# Fitting a minibinder to the UmuC domain of DNA polymerase IV

A surface that mixes hydrocarbon with charged and polar groups poses a chemical problem: burying the first is favorable, but burying the others strips them of water. The site considered here, on the UmuC domain of DNA polymerase IV from Carboxydothermus hydrogenoformans, is such a surface, built from helices and their connecting loops.

Target sequence: IIHVDMDAFFAAVEQRDNPELKGKPVIVGGVPGERGVVAAASYEARKFGVRSAMSLWEAARLCPHGIFIPGNHKKYQEVSEKIFRIFREYTPLVEPVSLDEAYLDVTGSQKLFGPGAEIGKKIKKRIFEETELTASVGVAPNKFLAKLASEVNKPDGFCEVREDNVLDFLAPLPVEMLWGVG

Starting minibinder: MTRMERNEAIARKILMALRMMIEGGRDLQFVERLHRLIERFIRSKGITHPAILAELERLRQELAEIRRAQQ

Co-folded model of the target and the binder:
């Protein structure tokens, strides 16, 4: 199983499309004063404690100089369609989780494309080449471990968990990270 | 933290991950192999904490029930 998770997807698209936003705290989901929640926060904004699903009011309190963008769902969907076309080049077994996240079962694809870890690296490279966006990739024997592996080296991360090193992989992780996957 | 306490913490964490894999996924063969690996780890480190041994056994029983239901 490969888990692919785009890094701060909506905020990354906005930063790609407007270079003046690069390096700045970008918060997508609406403007201060509106009802709603943070849909995505750039890594600069996350340094102030801003997180997805946080109210826009709280995000504005934590990051008063943040750049708030209402977002453009159609634009994000178009980028997502490019990413999912890349996935389907490597396997028909694609389980979407959201616009920016999927599980890929590449067990039947290894004869054509090599080991799962190599497929994951190819996908990561293809996404960047075609969209200028980074993704974090986890490769593992099951979905639980693959999602966990994709999270441990975010952003722009890659991690493979094999059956022969699962205990070594899990041992140093904070237990809270395990709960976040479930 | 003593070496034994560290090993017990690792064992608890991995048993919890195993339980989450059972509840969230159905890769039974892999989960059964992982259960055998954590059992060997627990024995090799001399872990005798009753709560850890009880959870190891509960997971063994749950895996056996799941396999029987698939027959």
């Amino acid at each position: 199983i490969i888990h692919v998770d785009m890094d701060a997807f909506f905020a990354a698209v906005e930063q790609r499309d407007n270079p003046e936003l690069k390096g700045k705290p970008v918060i997508v989901g609406g403007v201060p004063g509106e009802r709603g929640v943070v849909a995505a926060a750039s890594y600069e904004a996350r340094k102030f404690g801003v997180r997805s699903a946080m109210s826009l009011w709280e995000a504005a309190r934590l990051c008063p100089h943040g750049i708030f963008i209402p977002g453009n769902h159609k634009k994000y969907q178009e980028v997502s369609e490019k990413i999912f076309r890349i996935f389907r080049e490597y396997t028909p077994l694609v389980e979407p989780v959201s616009l920016d996240e999927a599980y890929l079962d590449v067990t039947g694809s290894q004869k054509l494309f090599g080991p799962g870890a190599e497929i994951g690296k190819k996908i990561k490279k293809r996404i960047f080449e075609e969209t200028e966006l980074t993704a974090s990739v986890g490769v593992a024997p099951n979905k639980f471990l693959a999602k966990l592996a994709s999270e441990v080296n975010k952003p722009d991360g890659f991690c493979e968990v094999r059956e022969d090193n699962v205990l070594d992989f899990l041992a140093p992780l904070p237990v809270e990270m395990l709960w976040g996957v479930g | 933290m003593t070496r034994m306490e560290r090993n017990e913490a690792i064992a608890r964490k991995i048993l919890m991950a195993l339980r989450m894999m059972i509840e969230g996924g159905r890769d039974l063969q892999f989960v059964e192999r992982l259960h055998r690996l954590i059992e060997r780890f627990i024995r090799s480190k001399g872990i005798t904490h009753p709560a850890i041994l009880a959870e190891l056994e509960r997971l063994r029983q749950e895996l056996a029930e799941i396999r029987r239901a698939q027959q």

All structures and binding outcomes here are predictions from a computational model, and none is an experimental measurement. Each trial mutates the reference, meaning the best design so far, and is compared with it. The binder has 71 residues, so every higher residue number belongs to the target.

## Trial 1: p.Ile14Phe

Ile14 lies in the binder's first helix. Its contacts are unknown, because the starting design cannot be placed reliably on the target. With phenylalanine here, predicted affinity rises sharply. Phe14 rests against target Leu167, Leu170 and Ala171, and its ring probably covers this nonpolar patch more fully than the smaller, branched isoleucine can. The variant becomes the reference.

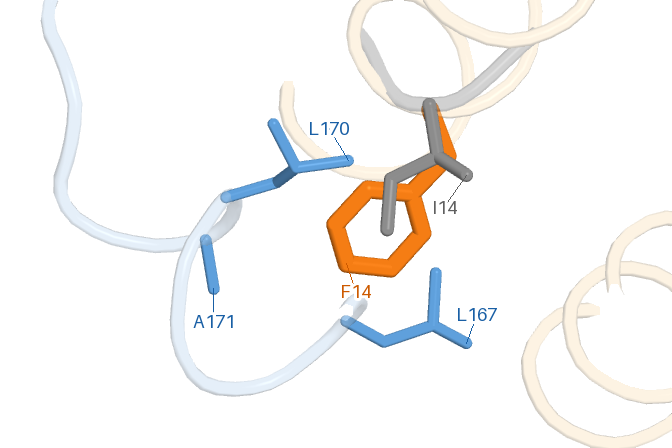
Mutation p.Ile14Phe, with the old side chain in gray, the new one in orange, and target Leu167, Leu170 and Ala171 in blue. Throughout, dashed lines are the polar contacts of just the one model drawn; the text counts only contacts that most of the models share.

## Trial 2: p.Lys13Phe

Neighboring Lys13 hydrogen-bonds to the target backbone at Leu170, Ala171 and Leu173, and also lies against Ala171. Phenylalanine in its place is predicted to destabilize the complex severely. No dependable binding arrangement remains. The likely cause is that lysine's ammonium group satisfies carbonyl oxygens at the end of a target helix, which a phenyl ring cannot do.

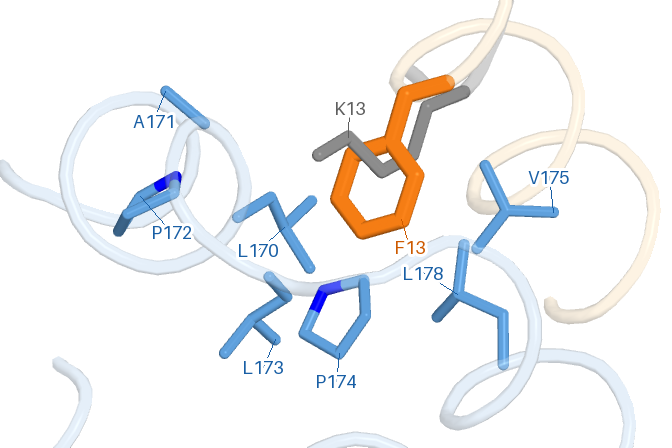
Mutation p.Lys13Phe beside target residues Leu170 through Val175 and Leu178.

## Trial 3: p.Ala17Gly

Ala17, one turn along the first helix, touches target Phe144 and Leu170. Predicted binding is greatly reduced with glycine, and the binder's placement becomes uncertain. Losing a methyl group may cost twice here, by leaving a gap in the interface and by making the helix more flexible.

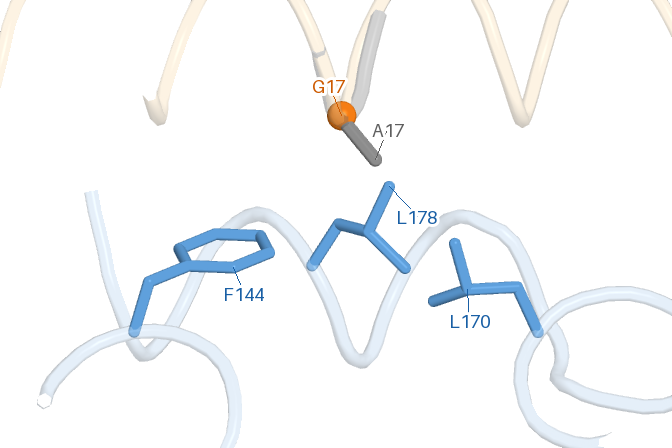
Mutation p.Ala17Gly, overlaid on the reference pose, with target Phe144, Leu170 and Leu178.

## Trial 4: p.Lys13Gly

Glycine removes the Lys13 side chain that reaches the backbone of target Leu170, Ala171 and Leu173. Predicted affinity falls steeply, and the model finds no convincing complex. Since both a bulky ring and an absent side chain fare badly, the lost hydrogen bonds are a likelier common cause than crowding.

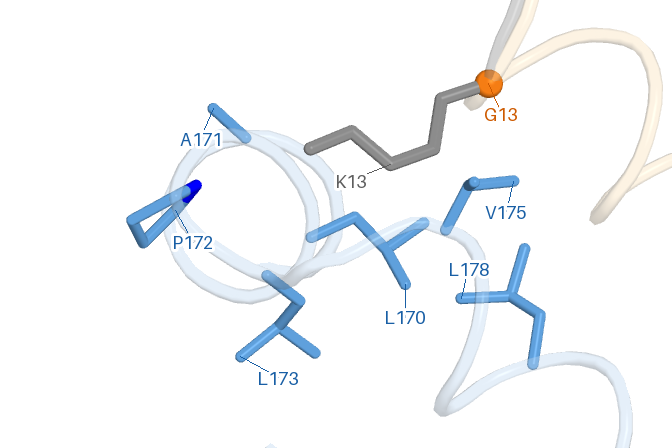
Mutation p.Lys13Gly, overlaid on the reference pose, near target Leu170, Ala171 and Leu173.

## Trial 5: p.Ala17Glu

This mutation puts a longer, acidic side chain where Ala17 meets target Phe144 and Leu170. It is predicted to destabilize the complex strongly, and no new contacts can be assigned with confidence. A carboxylate is probably too large and too polar for this space. Together with the glycine result, this suggests a need for a small nonpolar group.

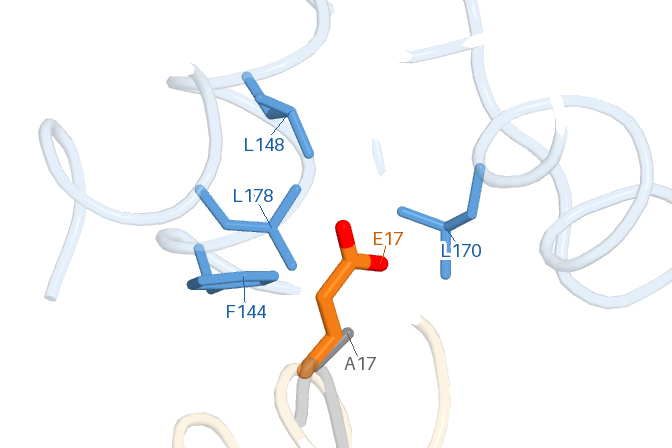
Mutation p.Ala17Glu, overlaid on the reference pose, with target Phe144, Leu148, Leu170 and Leu178.

## Trial 6: p.Phe41Trp

Phe41, in the binder's second helix, makes no consistent contact with the target. Tryptophan improves predicted binding. Trp41 meets target Leu167, presumably because the larger indole spans a gap that phenylalanine cannot.

Other shifts may contribute: binder Met21 gains contact with Asn142 and Arg33 with Glu163, while packing is lost between Lys13 and Ala171, Phe30 and Val166, and Leu34 and Leu167. The reference now carries p.Ile14Phe/p.Phe41Trp.

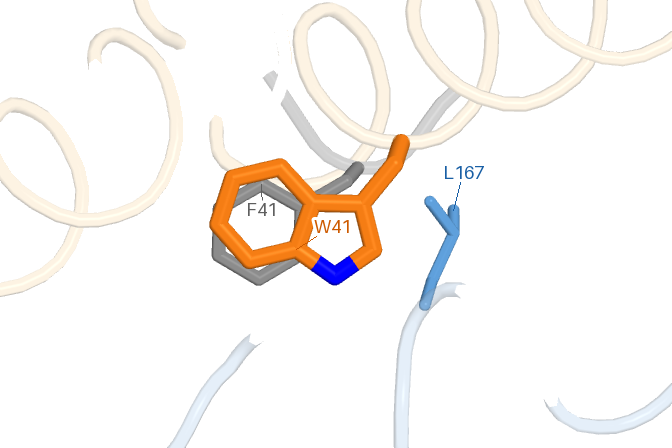
Mutation p.Phe41Trp next to target Leu167.

## Trial 7: p.Phe30Gly

Phe30 projects from the second helix onto target Pro141, Leu145 and Glu163. Removing its side chain causes a large fall in predicted affinity. Gly30 has no lasting target contact, binder Arg33 stops packing against Glu163, and binder Asp27 comes near that like-charged residue. Lost packing, a looser helix and repulsion plausibly outweigh the regained contact between Lys13 and Ala171.

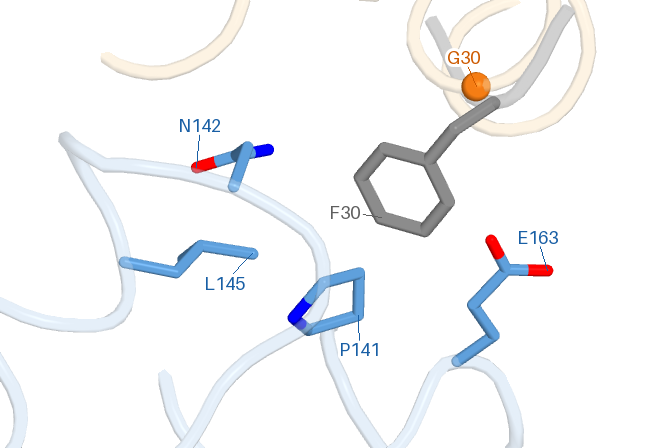
Mutation p.Phe30Gly among target Pro141, Asn142, Leu145 and Glu163.

## Trial 8: p.Arg26Glu

Arg26 sits in the loop between the binder's helices and has no regular partner on the target. Reversing its charge is predicted to stabilize the complex. Glu26 lies against Asn142 and Lys143 and hydrogen-bonds to the backbone of Lys143 and Phe144.

These last residues begin a target helix, where free amide NH groups suit a carboxylate. Such capping probably compensates for the contacts lost between Ala17 and Leu170, Met20 and Gly182, and Met21 and Asn142. The reference becomes p.Ile14Phe/p.Arg26Glu/p.Phe41Trp.

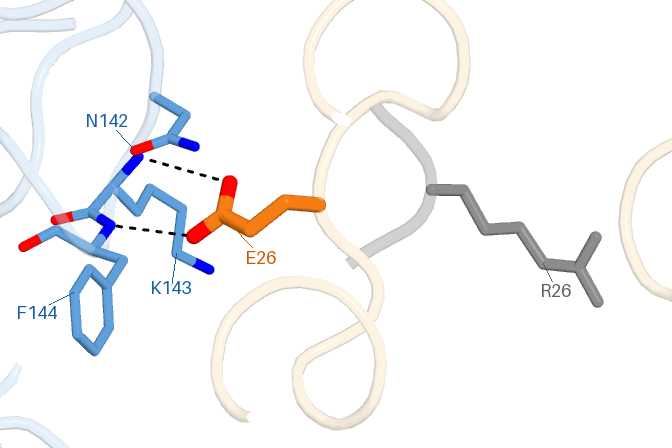
Mutation p.Arg26Glu, with the previous binder overlaid on the new pose, beside target Asn142, Lys143 and Phe144.

## Trial 9: p.Met20Tyr

Met20, in the first helix, contacts target Phe144 and Leu178. With tyrosine, predicted binding is essentially unchanged. Tyr20 keeps those partners and adds Trp179 and Gly182. Meanwhile Ala17 regains Leu170, but Lys13 loses its hydrogen bond to that residue. The gains and the loss may cancel, and the reference keeps methionine.

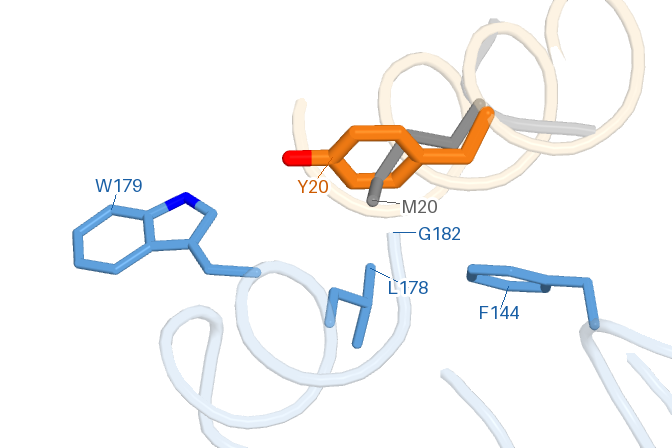
Mutation p.Met20Tyr with target Phe144, Leu178, Trp179 and Gly182.

## Trial 10: p.Leu37Met

Leu37, in the second helix, only grazes target Glu163, Val166 and Leu167. Methionine leaves predicted affinity about where it was. Met37 settles against Leu167, but ordering its flexible chain may cost as much as the contact provides. The mutation is not kept.

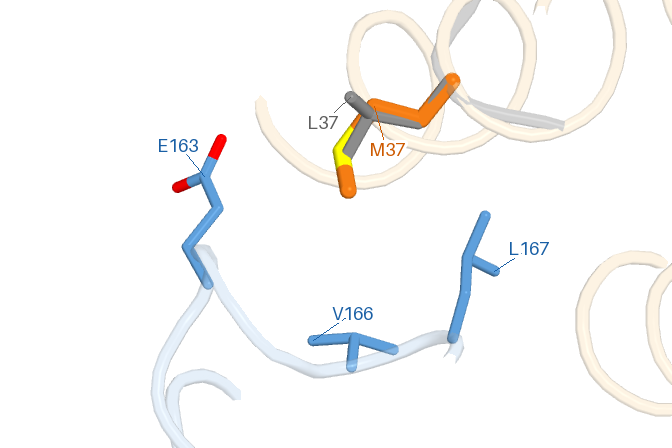
Mutation p.Leu37Met facing target Glu163, Val166 and Leu167.

## Trial 11: p.Phe30Asp

In the current reference, Phe30 covers target Pro141, Asn142, Leu145 and Glu163. Aspartate reduces predicted binding. The ring's packing disappears, and Asp30 places a negative charge near Glu163. Repulsion may add to the penalty, but the earlier glycine result suggests that losing the ring is harmful in itself.

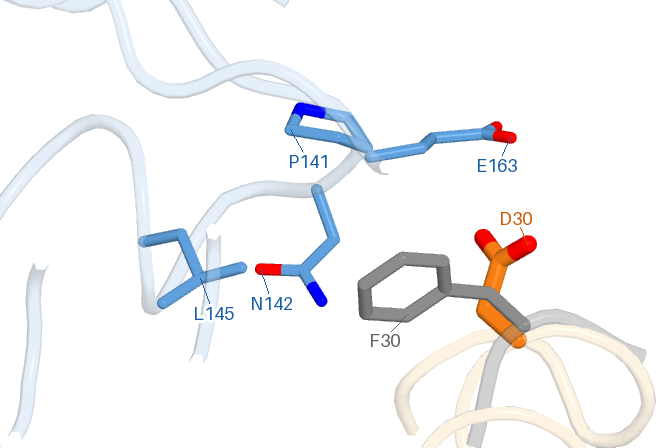
Mutation p.Phe30Asp among target Pro141, Asn142, Leu145 and Glu163.

## Trial 12: p.Met21Ser

Met21, late in the first helix, leans on target Phe144 and Leu145. Predicted affinity falls when serine replaces it. Ser21 trades those contacts for a hydrogen bond to Asn142. Elsewhere, Ala17 gains Leu170 and Met20 gains Trp179, while Lys13 loses its bond to Leu170. The new hydrogen bond, which must compete with water, seems a poor exchange for nonpolar burial.

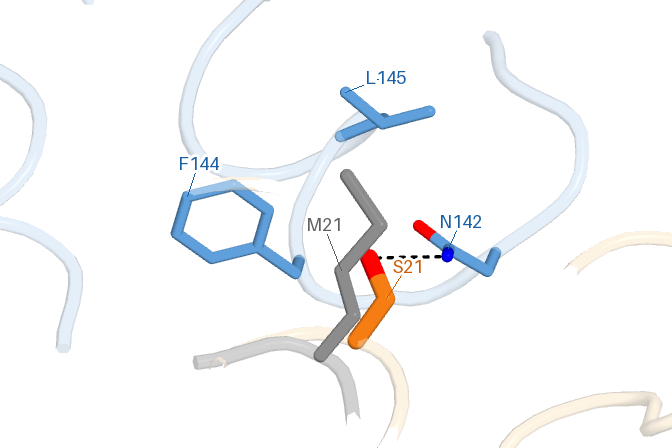
Mutation p.Met21Ser beside target Asn142, Phe144 and Leu145.

## Trial 13: p.Leu37Lys

Lysine introduces a positive charge where Leu37 skims target Glu163, Val166 and Leu167. The complex is predicted to be about as stable as before, so leucine stays. Lys37 only brushes Glu163 and Leu167, and binder Arg33 loses its packing against Glu163. Merely placing opposite charges near each other apparently brings no net gain here.

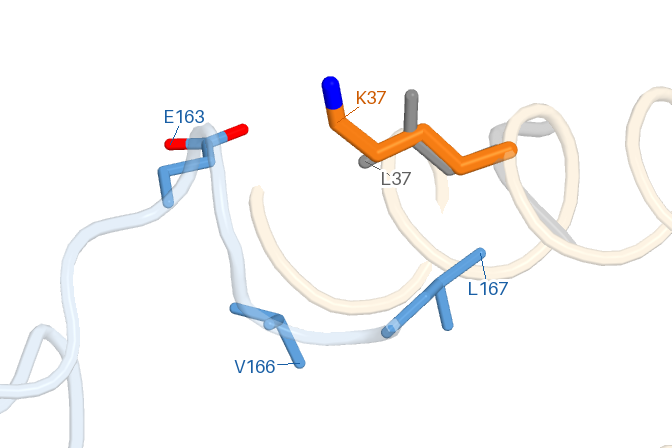
Mutation p.Leu37Lys facing target Glu163, Val166 and Leu167.

## Trial 14: p.Leu34Ile

Leu34, in the second helix, contacts target Val166. Exchanging it for its isomer makes no appreciable difference to predicted binding. Ile34 still meets Val166, while target Leu170 gains contact with Ala17 and loses its hydrogen bond from Lys13. Either branching pattern seems to serve, and the reference is retained.

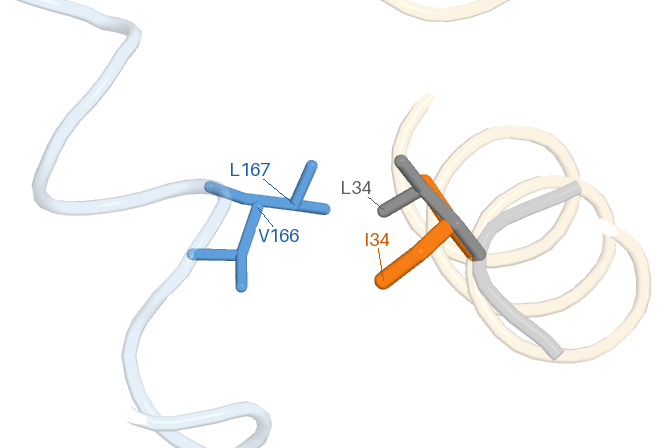
Mutation p.Leu34Ile near target Val166 and Leu167.

## Trial 15: p.Phe14Trp

Tryptophan enlarges the ring with which Phe14 covers target Leu167, Leu170 and Ala171. The mutation is predicted to destabilize the complex. Trp14 keeps these partners and hydrogen-bonds to the Leu167 backbone, and binder Ala17, Phe30 and Leu34 gain contacts.

However, Ile10 parts from Ala171, Phe30 parts from Asn142, and Lys13 loses its bond to Leu170. The indole may shift the binder out of its preferred fit, although the contacts alone do not explain the net loss.

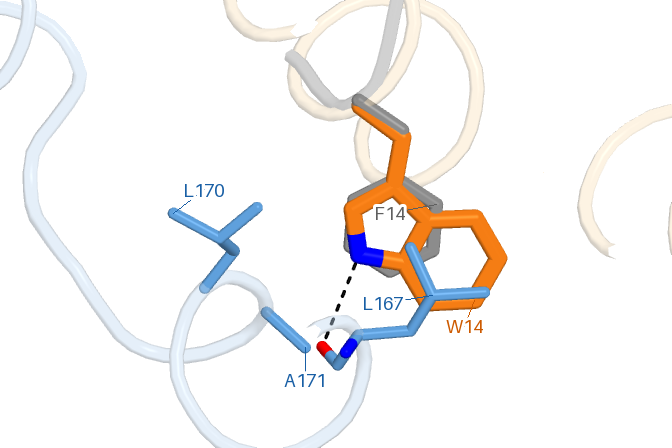
Mutation p.Phe14Trp against target Leu167, Leu170 and Ala171.

## Trial 16: p.Glu26Phe

Loop residue Glu26 touches target Asn142 and Lys143 and bonds to the backbone of Lys143 and Phe144. With phenylalanine, predicted binding is much reduced. Phe26 finds no steady partner, and Phe30 loses Asn142, though Lys13, Ala17 and Phe30 gain packing elsewhere. Neither arginine nor phenylalanine offers a side-chain acceptor for backbone NH groups, which supports the capping interpretation.

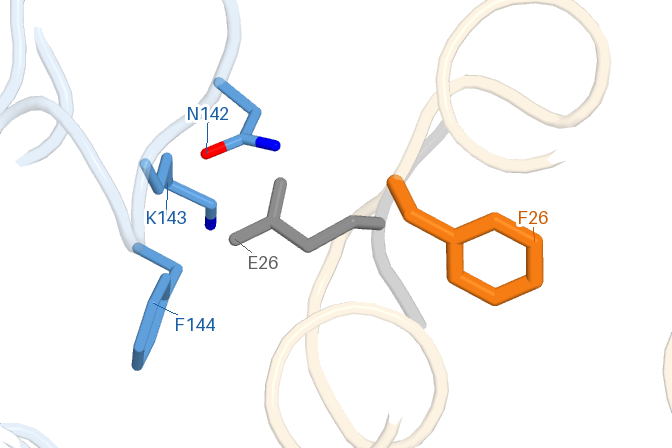
Mutation p.Glu26Phe beside target Asn142, Lys143 and Phe144.

## Trial 17: p.Leu37Arg

Arginine places a long, basic side chain where Leu37 lightly touches target Glu163, Val166 and Leu167. Predicted affinity holds roughly level, and the mutation is not adopted. Arg37 makes only glancing contact with Glu163, Asp164 and Leu167. Binder Ile38 gains Leu167, while Arg33 stops packing against Glu163. The similar outcomes for methionine, lysine and arginine suggest that this position is peripheral.

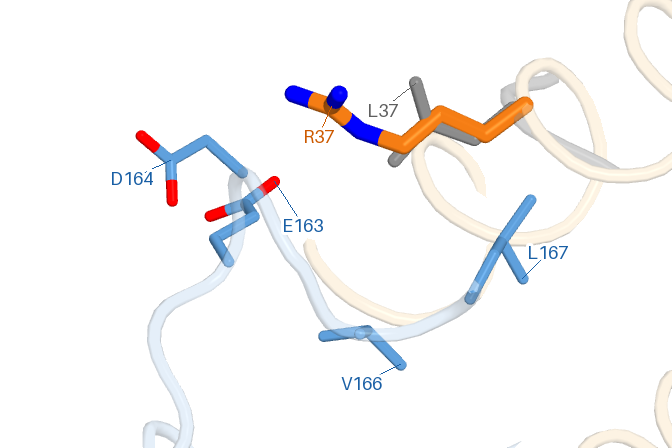
Mutation p.Leu37Arg with target Glu163, Asp164, Val166 and Leu167.

## What the target wants from a binder

The best design in the series is p.Ile14Phe/p.Arg26Glu/p.Phe41Trp. Its predicted binding is far better than that of the starting design, and its interface is modelled with confidence.

Final sequence: MTRMERNEAIARKFLMALRMMIEGGEDLQFVERLHRLIERWIRSKGITHPAILAELERLRQELAEIRRAQQ

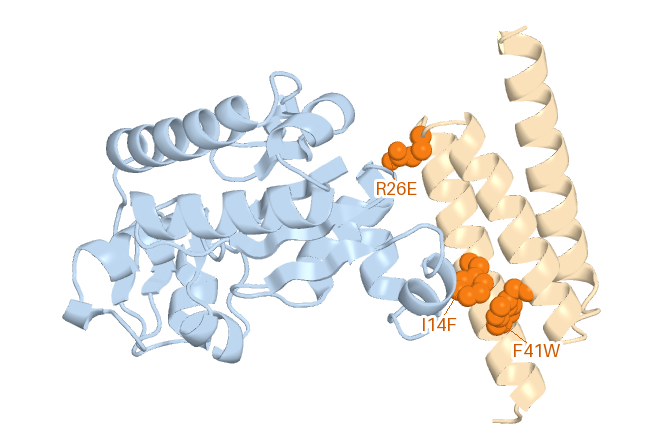
The whole final complex, with the target in pale blue, the binder in pale orange, and side chains that differ from the start as orange spheres.

The predictions favor a nonpolar face with carefully matched side-chain sizes. On the first helix, Phe14 covers target Leu167, Leu170 and Ala171, small Ala17 fits against Phe144, and Met21 covers Phe144 and Leu145. On the second, Phe30 lies over Pro141 and Leu145, and Trp41 reaches Leu167.

They also favor polar groups that pair with the target backbone: a lysine donor at position 13 for the end of one helix, and a glutamate acceptor at position 26 for the start of another. Binder Ile10 on Ala171, Met16 on Val175 and Trp179, and the salt bridge from Arg33 to Glu163 extend the interface, but no trial mutates them. Positions 20, 34 and 37 tolerate the substitutions tried, without predicted gain.

The predictions argue against glycine at 13, 17 or 30, acids at 17 or 30, serine at 21, and phenylalanine in place of either backbone-binding residue. Ring size is best chosen position by position, since tryptophan is favored over phenylalanine at 41, whereas at 14 phenylalanine is favored over both isoleucine and tryptophan.